Antibody mutations against an ancillary SecYEG translocon subunit

The target, an ancillary SecYEG translocon subunit from Rhodospirillales: MADIFQEVEEDLKRERVEVLWKKYGKWAIGAAVLVVAATAGFQGWESYKSTVQAEKSATFASALELTQVGKVDEATARLTSLAEDDDGYGTLARFERARLLVESGDTAAAVQIWDEVAASNPPLTPLKDVAALLAAMHLVESGDIADVKQRLASLAVANGAFRYSAIELQAIVALREGDNSAAKTLFQQLVDEADTPNGIKSRSSQILESLAE

The starting antibody Fv, numbered sequentially along each chain: VH: DVQLQESGPSLVKPSQTLSLTCSVTGDFIFLSQWSWIRKFPGNRLEYMGFVYLSRVQKYNPSLKSRISITRDTSKNQYYLDLNSVTTEDTATYYCANLEYGYWGQGTLVTVSA VL: DIVLTQSPATLSVTPGNSVSLSCRASQSVGNNLHWYQQKSHESPRLLIKYASTRVSGIPSRFSGSGSGTDFTLSINSVETEDFGMYFCQQDYLSPLTFGGGTKLEIK

The two are predicted to dock like this:
Amino acid sequence: MADIFQEVEEDLKRERVEVLWKKYGKWAIGAAVLVVAATAGFQGWESYKSTVQAEKSATFASALELTQVGKVDEATARLTSLAEDDDGYGTLARFERARLLVESGDTAAAVQIWDEVAASNPPLTPLKDVAALLAAMHLVESGDIADVKQRLASLAVANGAFRYSAIELQAIVALREGDNSAAKTLFQQLVDEADTPNGIKSRSSQILESLAE
Amino acid sequence: DVQLQESGPSLVKPSQTLSLTCSVTGDFIFLSQWSWIRKFPGNRLEYMGFVYLSRVQKYNPSLKSRISITRDTSKNQYYLDLNSVTTEDTATYYCANLEYGYWGQGTLVTVSA
Amino acid sequence: DIVLTQSPATLSVTPGNSVSLSCRASQSVGNNLHWYQQKSHESPRLLIKYASTRVSGIPSRFSGSGSGTDFTLSINSVETEDFGMYFCQQDYLSPLTFGGGTKLEIK
């Protein structure tokens, strides 16, 4: 998760075509902080709306502080309250709740939250794709193979924001199935496509060398 | 923000197996290569190998018959086992994620009778 | 194996001056060359990725250039905290290899 988010964050800074690429695990804080940091940079331009957003920002910051000092139940209560709203902080609160669920071992509950975000209405399209990718990532090694394949097919579409990460996850599913030939084909595709982010391309090249042995 | 920490013995006898653990804390990195690198006296760095998830490994050919790198995702740890060590394996051992530039502090391992 | 040859082995500089460190690969590595700094008793710190991309948080006085076989790390106006070892590293072909390093020291 964090490597996907770290990979996407670097690509968003370097390759505009990769606009909405970044993902995480423990590390929902890392991805949420990156989204919040970008939003905060733009908020300096929109100062006259600050009062309403400041209350929600303070509640979210309080919840993050509570998680850092180990008060998970109190943090969850604050995040649950924020998550009732269908706005930016409500969505960030859902991501943070999902991260806490993963840390507590309840991956199924975290996937349910990500699926709910992915099914939500616009205008949160970038975060919907992030949620869909996070759900697929947490299912890729132990989830139902048919379900994971369906989720990844939806993400691997041409011009998809997370196309290349979805293809890498498809290669992992192939490895999970013992289909090294399919895995090699998918990793080779990642190496050969010009728009593949450098981190994914480099990983894919080295894994291909390992599989050729 | 990710932190790596090596742990294991600082002294190993020749012909024994050197076993090190890397503990990973902080932000979660799922799709990445987890590496071991060593630095010999004289500042020469040698890439030892990686593990990708818990499924794929690749080792430096110079070490292939002696090295094993494994990962336990449930503990967020990965391991180095180097068999049949000699005094020439004396080095500072680092665990690292080279893609993102995260390195452990390094642990000096001395191989001596 | 791809051999990375760094020169000079030692570079003495007065703070405030600018320096360039060279890394030459035994065969083309495209832009798959990365630069690290390692100070005494510290872990290596990634400075430059893919020949020329500065890592977030690295001061703008550091820059990288080159492709193929010849690469340069430039430090404009060296500061006292910049002294230490500098390594290049390639990930174009396995095994990944490091250069022998350049020691940057106070003149």

Structures and outcomes here are computed, not measured, with each mutation's effect inferred from how a model rates the predicted interface.

1. Heavy-chain V56 in CDR-H2 rests against target I207, and E99 in CDR-H3 forms a salt bridge with target R203. What do V56L and E99K do together? Prediction: The design scores far below the start, with no reliable pose. Placing lysine beside arginine probably turns attraction into repulsion, though V56L may contribute.

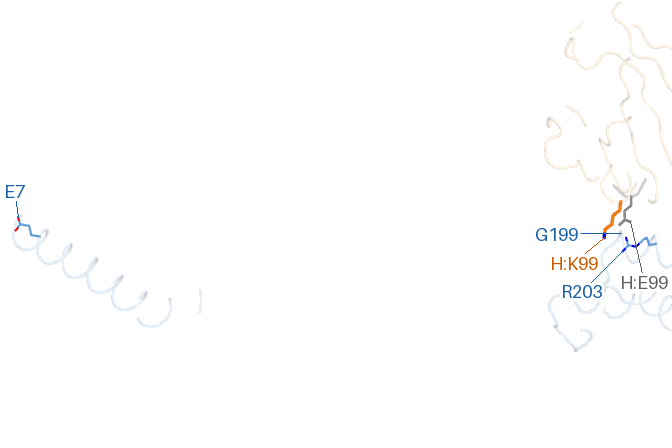
Heavy-chain E99K near target E7, G199 and R203, with the old side chain gray, the new one orange and target residues blue. In every panel, a dashed line is a polar contact in that particular model; only those that persist from model to model count as bonds in the text.

2. Heavy-chain S54 in CDR-H2 only grazes target E141. How does S54T fare? Prediction: It scores level with the start. The pose moves, threonine finds no lasting contact, and heavy-chain R55 nears the like-charged target R176.

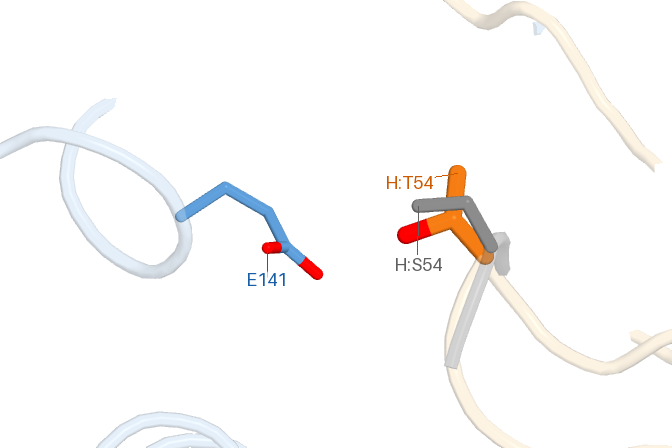
Heavy-chain S54T beside target E141.

3. Heavy-chain Y52 in CDR-H2 hydrogen-bonds to target E168 and lies against I172, R203 and I207. Light-chain Y50 in CDR-L2 touches target N198 and hydrogen-bonds to its backbone. What follows from heavy-chain Y52D with light-chain Y50F? Prediction: Binding is predicted to weaken greatly, and no dependable pose emerges. Aspartate lacks the ring and may repel E168, while phenylalanine lacks the hydroxyl. Either loss could matter.

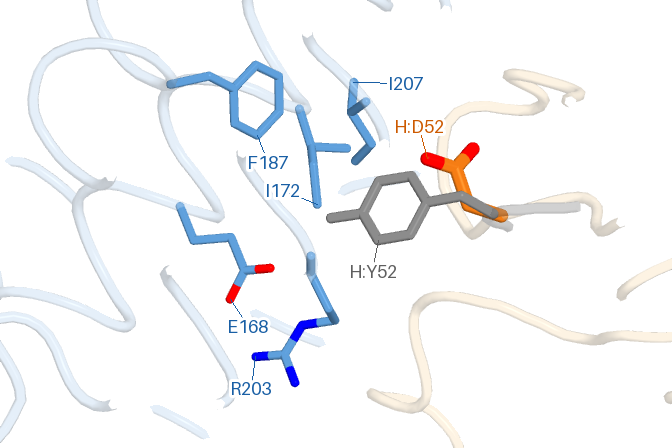
Heavy-chain Y52D among target E168, I172, R203 and I207.

4. Heavy-chain Y100 in CDR-H3 has no lasting target contact. What if Y100R accompanies heavy-chain Y52R, replacing the ring beside target E168 and R203? Prediction: This scores far below the start, without a trustworthy pose. Arginine might pair with E168 but would also approach R203, and the two mutations' effects cannot be separated.

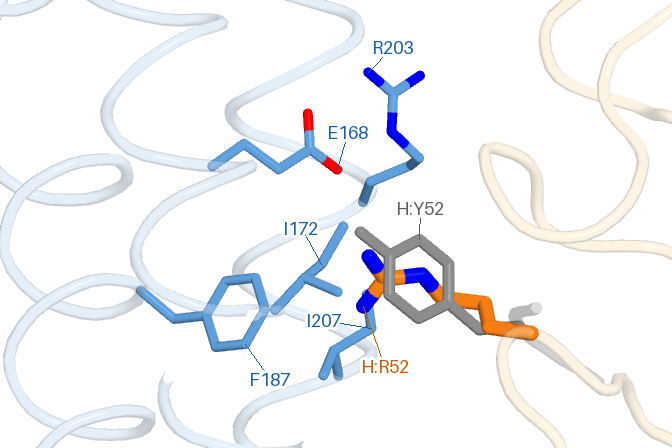
Heavy-chain Y52R, overlaid on the earlier pose, with target E168, I172, R203 and I207.

5. Heavy-chain D27 in CDR-H1 leans on target K26. What happens when D27F joins Y100L, at the heavy-chain position with no lasting contact? Prediction: The pair is predicted to weaken binding sharply, leaving the pose uncertain. Losing an acid near lysine or altering the CDR-H3 loop could be responsible.

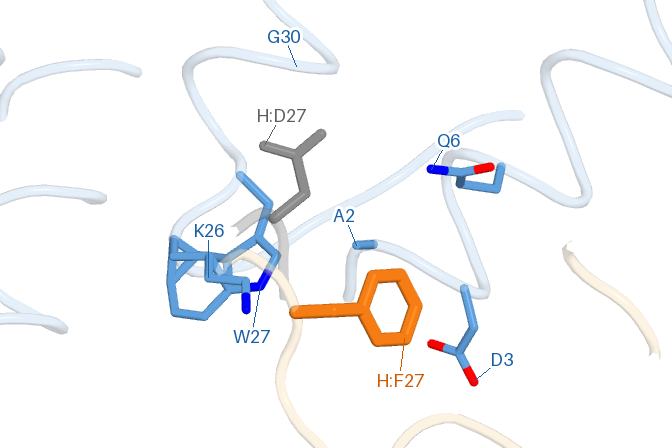
Heavy-chain D27F, overlaid on the earlier pose, near target D3, Q6, K26 and W27.

6. Heavy-chain R55 in CDR-H2 makes a salt bridge with target E141 and touches R176. Does R55H change things? Prediction: The design scores about even with the start. Histidine sits against target E141 and L175, suggesting that the salt bridge is dispensable.

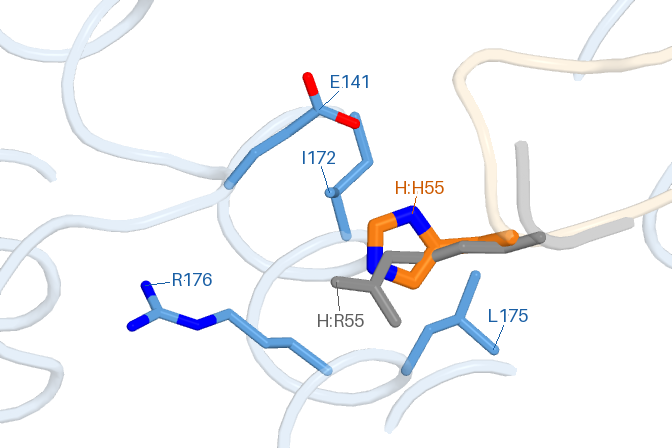
Heavy-chain R55H with target E141, I172, L175 and R176.

7. Light-chain D91 in CDR-L3 hydrogen-bonds to target S202. What is the effect of D91A? Prediction: Modelled binding is essentially unchanged. Alanine just brushes target Q206, and heavy-chain R55 approaches target R176. The lost hydrogen bond apparently contributes little.

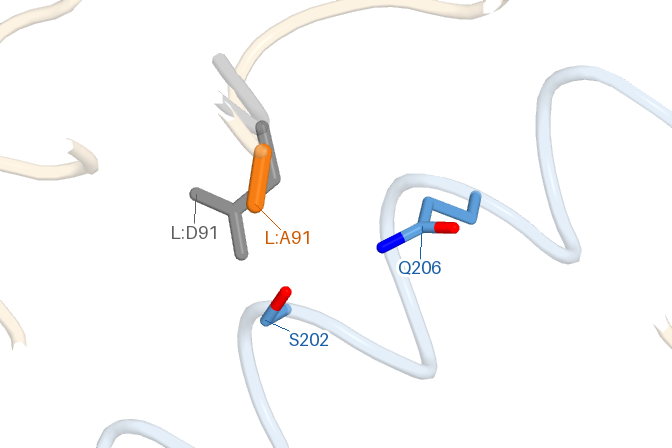
Light-chain D91A near target S202 and Q206.

8. Light-chain K49, in the framework, holds no steady contact with the target. What about K49N? Prediction: It scores alongside the start. Asparagine makes no stable contact either, which probably explains the indifference.

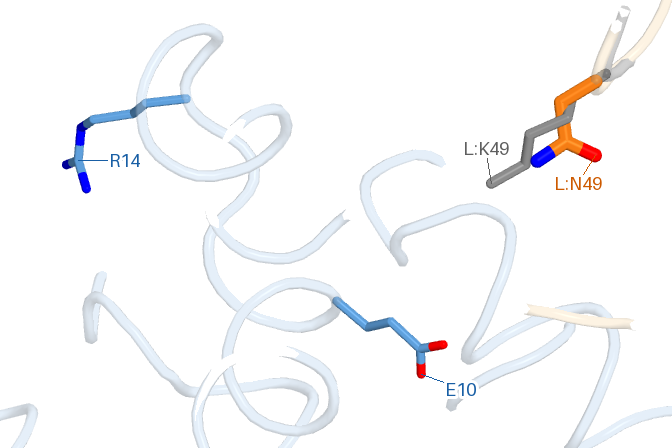
Light-chain K49N with target E10 and R14.

9. Heavy-chain Y100 has no regular target partner, while light-chain D91 bonds to target S202. How do heavy-chain Y100F and light-chain D91H combine? Prediction: Expected binding stays about the same. Phenylalanine skims target D3, E7 and K26, and heavy-chain R55 again nears target R176. Histidine keeps the S202 hydrogen bond, so that contact seems not to need an acid.

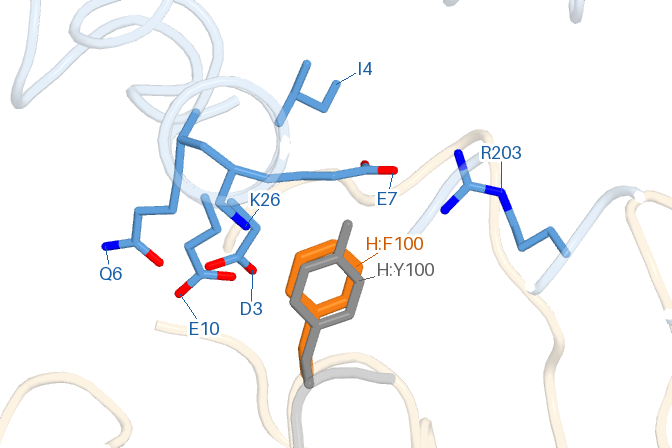
Heavy-chain Y100F near target D3, E7 and K26.

10. Heavy-chain Q33 in CDR-H1 lies against target R203 and hydrogen-bonds to Q206. What does Q33F bring? Prediction: It scores above the start and is carried forward as the best design so far. The ring covers target R203, Q206 and I207, and that broader packing likely outweighs the lost hydrogen bond. Heavy-chain R55 now sits close to target R176.

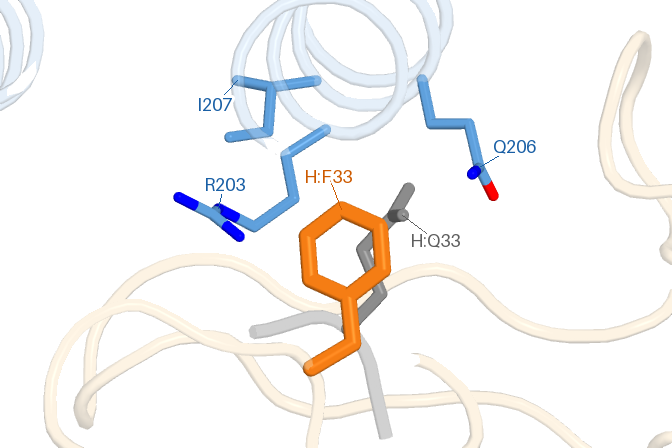
Heavy-chain Q33F with target R203, Q206 and I207.

11. Light-chain L96 in CDR-L3 makes glancing contact with target Q206. How does L96M compare? Prediction: It scores on a par with the best design so far. Methionine's contact is equally faint. The pose shifts, letting the light-chain D91 backbone and S94 hydrogen-bond to Q206, without evident benefit.

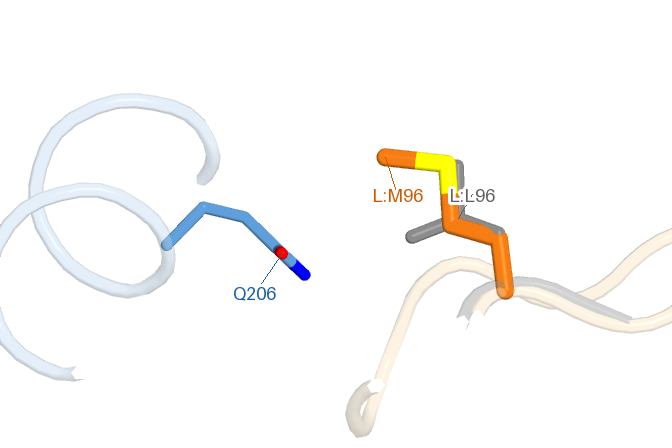
Light-chain L96M beside target Q206, with the old binder overlaid on the new pose.

12. Light-chain Y92 in CDR-L3 scarcely reaches target E209. What comes of Y92W? Prediction: Computed binding hardly changes. In a shifted pose, tryptophan meets target V191, K201 and S205, with a backbone hydrogen bond to S205, and its loop neighbors gain contacts. However, heavy-chain L31, Q57 and K58 lose contacts with target E168, S210 and E213, respectively. Gains and losses may cancel.

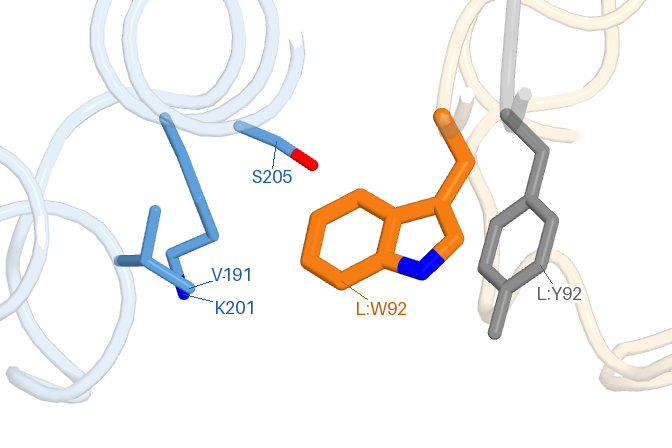
Light-chain Y92W with target V191, K201 and S205.

13. Heavy-chain F30 in CDR-H1 rests on target M137 and V140, while heavy-chain R55 now touches target L175 and the like-charged R176. Where do F30L and R55L lead? Prediction: Together they are predicted to strengthen binding, and both join Q33F in the best design so far. L30 fits against target M137 and H138, and L55 brushes E141 and I172. Heavy-chain F28 gains contact with target V102, and framework T73 hydrogen-bonds to E141. Better fit and relief of repulsion are both plausible, and neither mutation is tested alone.

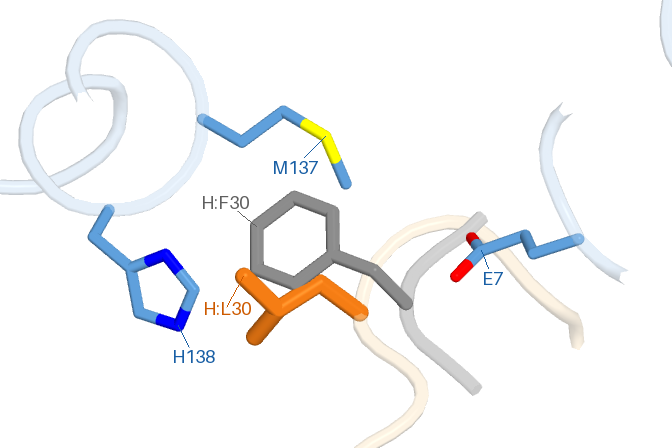
Heavy-chain F30L near target M137 and H138, with the old binder overlaid on the new pose.

14. Heavy-chain Y52 still spans target E168, I172, R203 and I207, and light-chain L93 in CDR-L3 grazes target E209. What results from heavy-chain Y52V plus light-chain L93W? Prediction: The design scores far below the best design so far and lacks a credible pose. Valine has neither tyrosine's reach nor its hydroxyl, although the bulky tryptophan may also interfere.

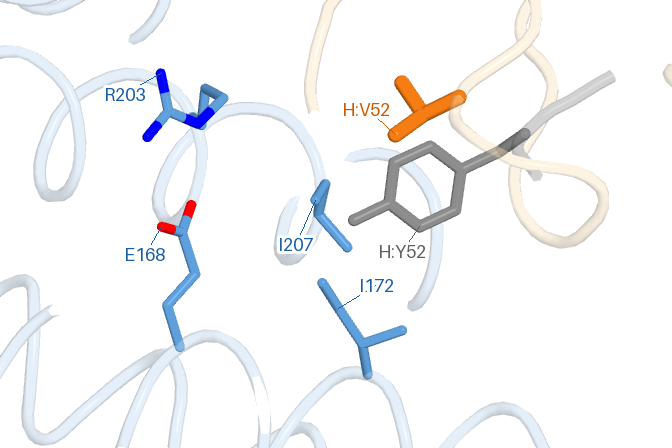
Heavy-chain Y52V with target E168, I172, R203 and I207.

15. What does heavy-chain Y52L do alone, replacing the tyrosine that bonds to target E168 and lies against I172, R203 and I207? Prediction: It is predicted to weaken binding. Leucine retains only the I207 contact. The site appears to need a ring for packing and a hydroxyl for E168, which fits the earlier aspartate, arginine and valine designs.

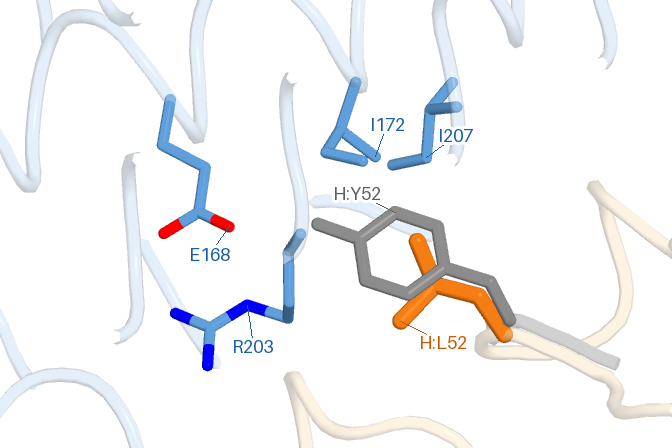
Heavy-chain Y52L with target E168, I172, R203 and I207.

16. Light-chain Y92 remains at the fringe of target E209. How does Y92H fare? Prediction: It scores roughly level with the best design so far. The pose moves and histidine has no persistent contact. As with tryptophan, this position seems to matter little.

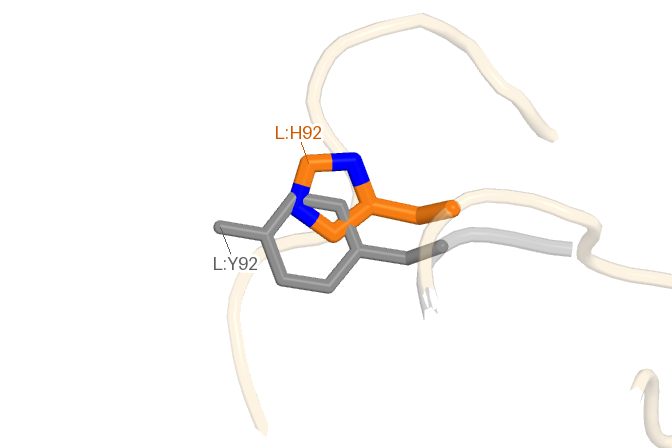
Light-chain Y92H, with no target residue close enough to draw.

17. Heavy-chain K58 in CDR-H2 touches target S210 and forms a salt bridge with E213, while heavy-chain Y100 has no steady partner. What do K58I and Y100A do? Prediction: They score far below the best design so far. Isoleucine keeps S210 but loses the salt bridge, and alanine makes no lasting contact. The pose shifts, separating heavy-chain F28, V56 and Q57 from target V102, I207 and S210, respectively. The missing charge may matter, but design 12 loses that bridge without a net penalty, so Y100A could contribute by unsettling its loop.

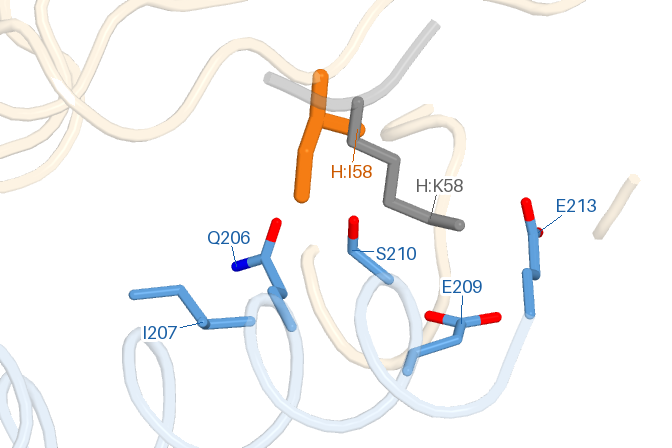
Heavy-chain K58I near target I207, S210 and E213.

The best overall is design 13, which carries heavy-chain Q33F, F30L and R55L and scores far above the start, with a confidently predicted interface: VH: DVQLQESGPSLVKPSQTLSLTCSVTGDFILLSFWSWIRKFPGNRLEYMGFVYLSLVQKYNPSLKSRISITRDTSKNQYYLDLNSVTTEDTATYYCANLEYGYWGQGTLVTVSA VL: DIVLTQSPATLSVTPGNSVSLSCRASQSVGNNLHWYQQKSHESPRLLIKYASTRVSGIPSRFSGSGSGTDFTLSINSVETEDFGMYFCQQDYLSPLTFGGGTKLEIK

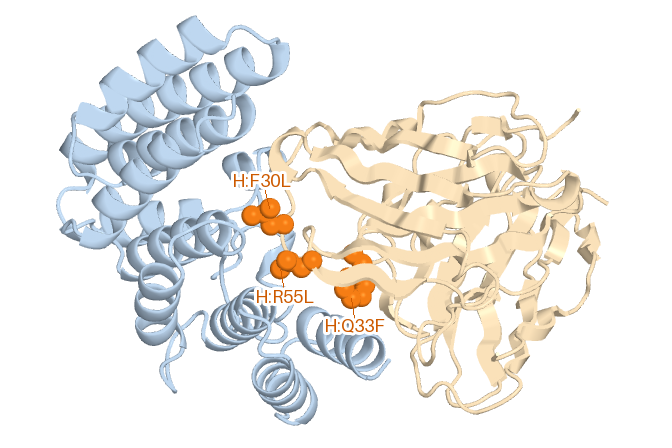
The final complex, with the target pale blue, the binder pale orange and side chains that differ from the start as orange spheres.

The predictions favor aromatic heavy-chain residues against the target's helices: phenylalanine at 33 over R203, Q206 and I207, and tyrosine at 52 reaching E168. Around them, nonpolar heavy-chain F28, L30, L31, L53 and V56 cover target V102, M137, H138, L169, I172 and I207, with leucines at 30 and 55 favored as a pair. Heavy-chain S54 and T73 offer hydrogen bonds to target E141, as light-chain S94 does to E209.

The predictions also favor keeping an acid at heavy-chain 99 opposite target R203 and a base at 58 opposite E213, though that evidence comes from paired mutations. Light-chain 49, 91, 92 and 96 tolerate the replacements tried, without gain. Above all, the predictions argue against replacing heavy-chain Y52. More tentatively, they discourage positive charge near target R203 or R176, and losing heavy-chain D27 or the ring at heavy-chain 100.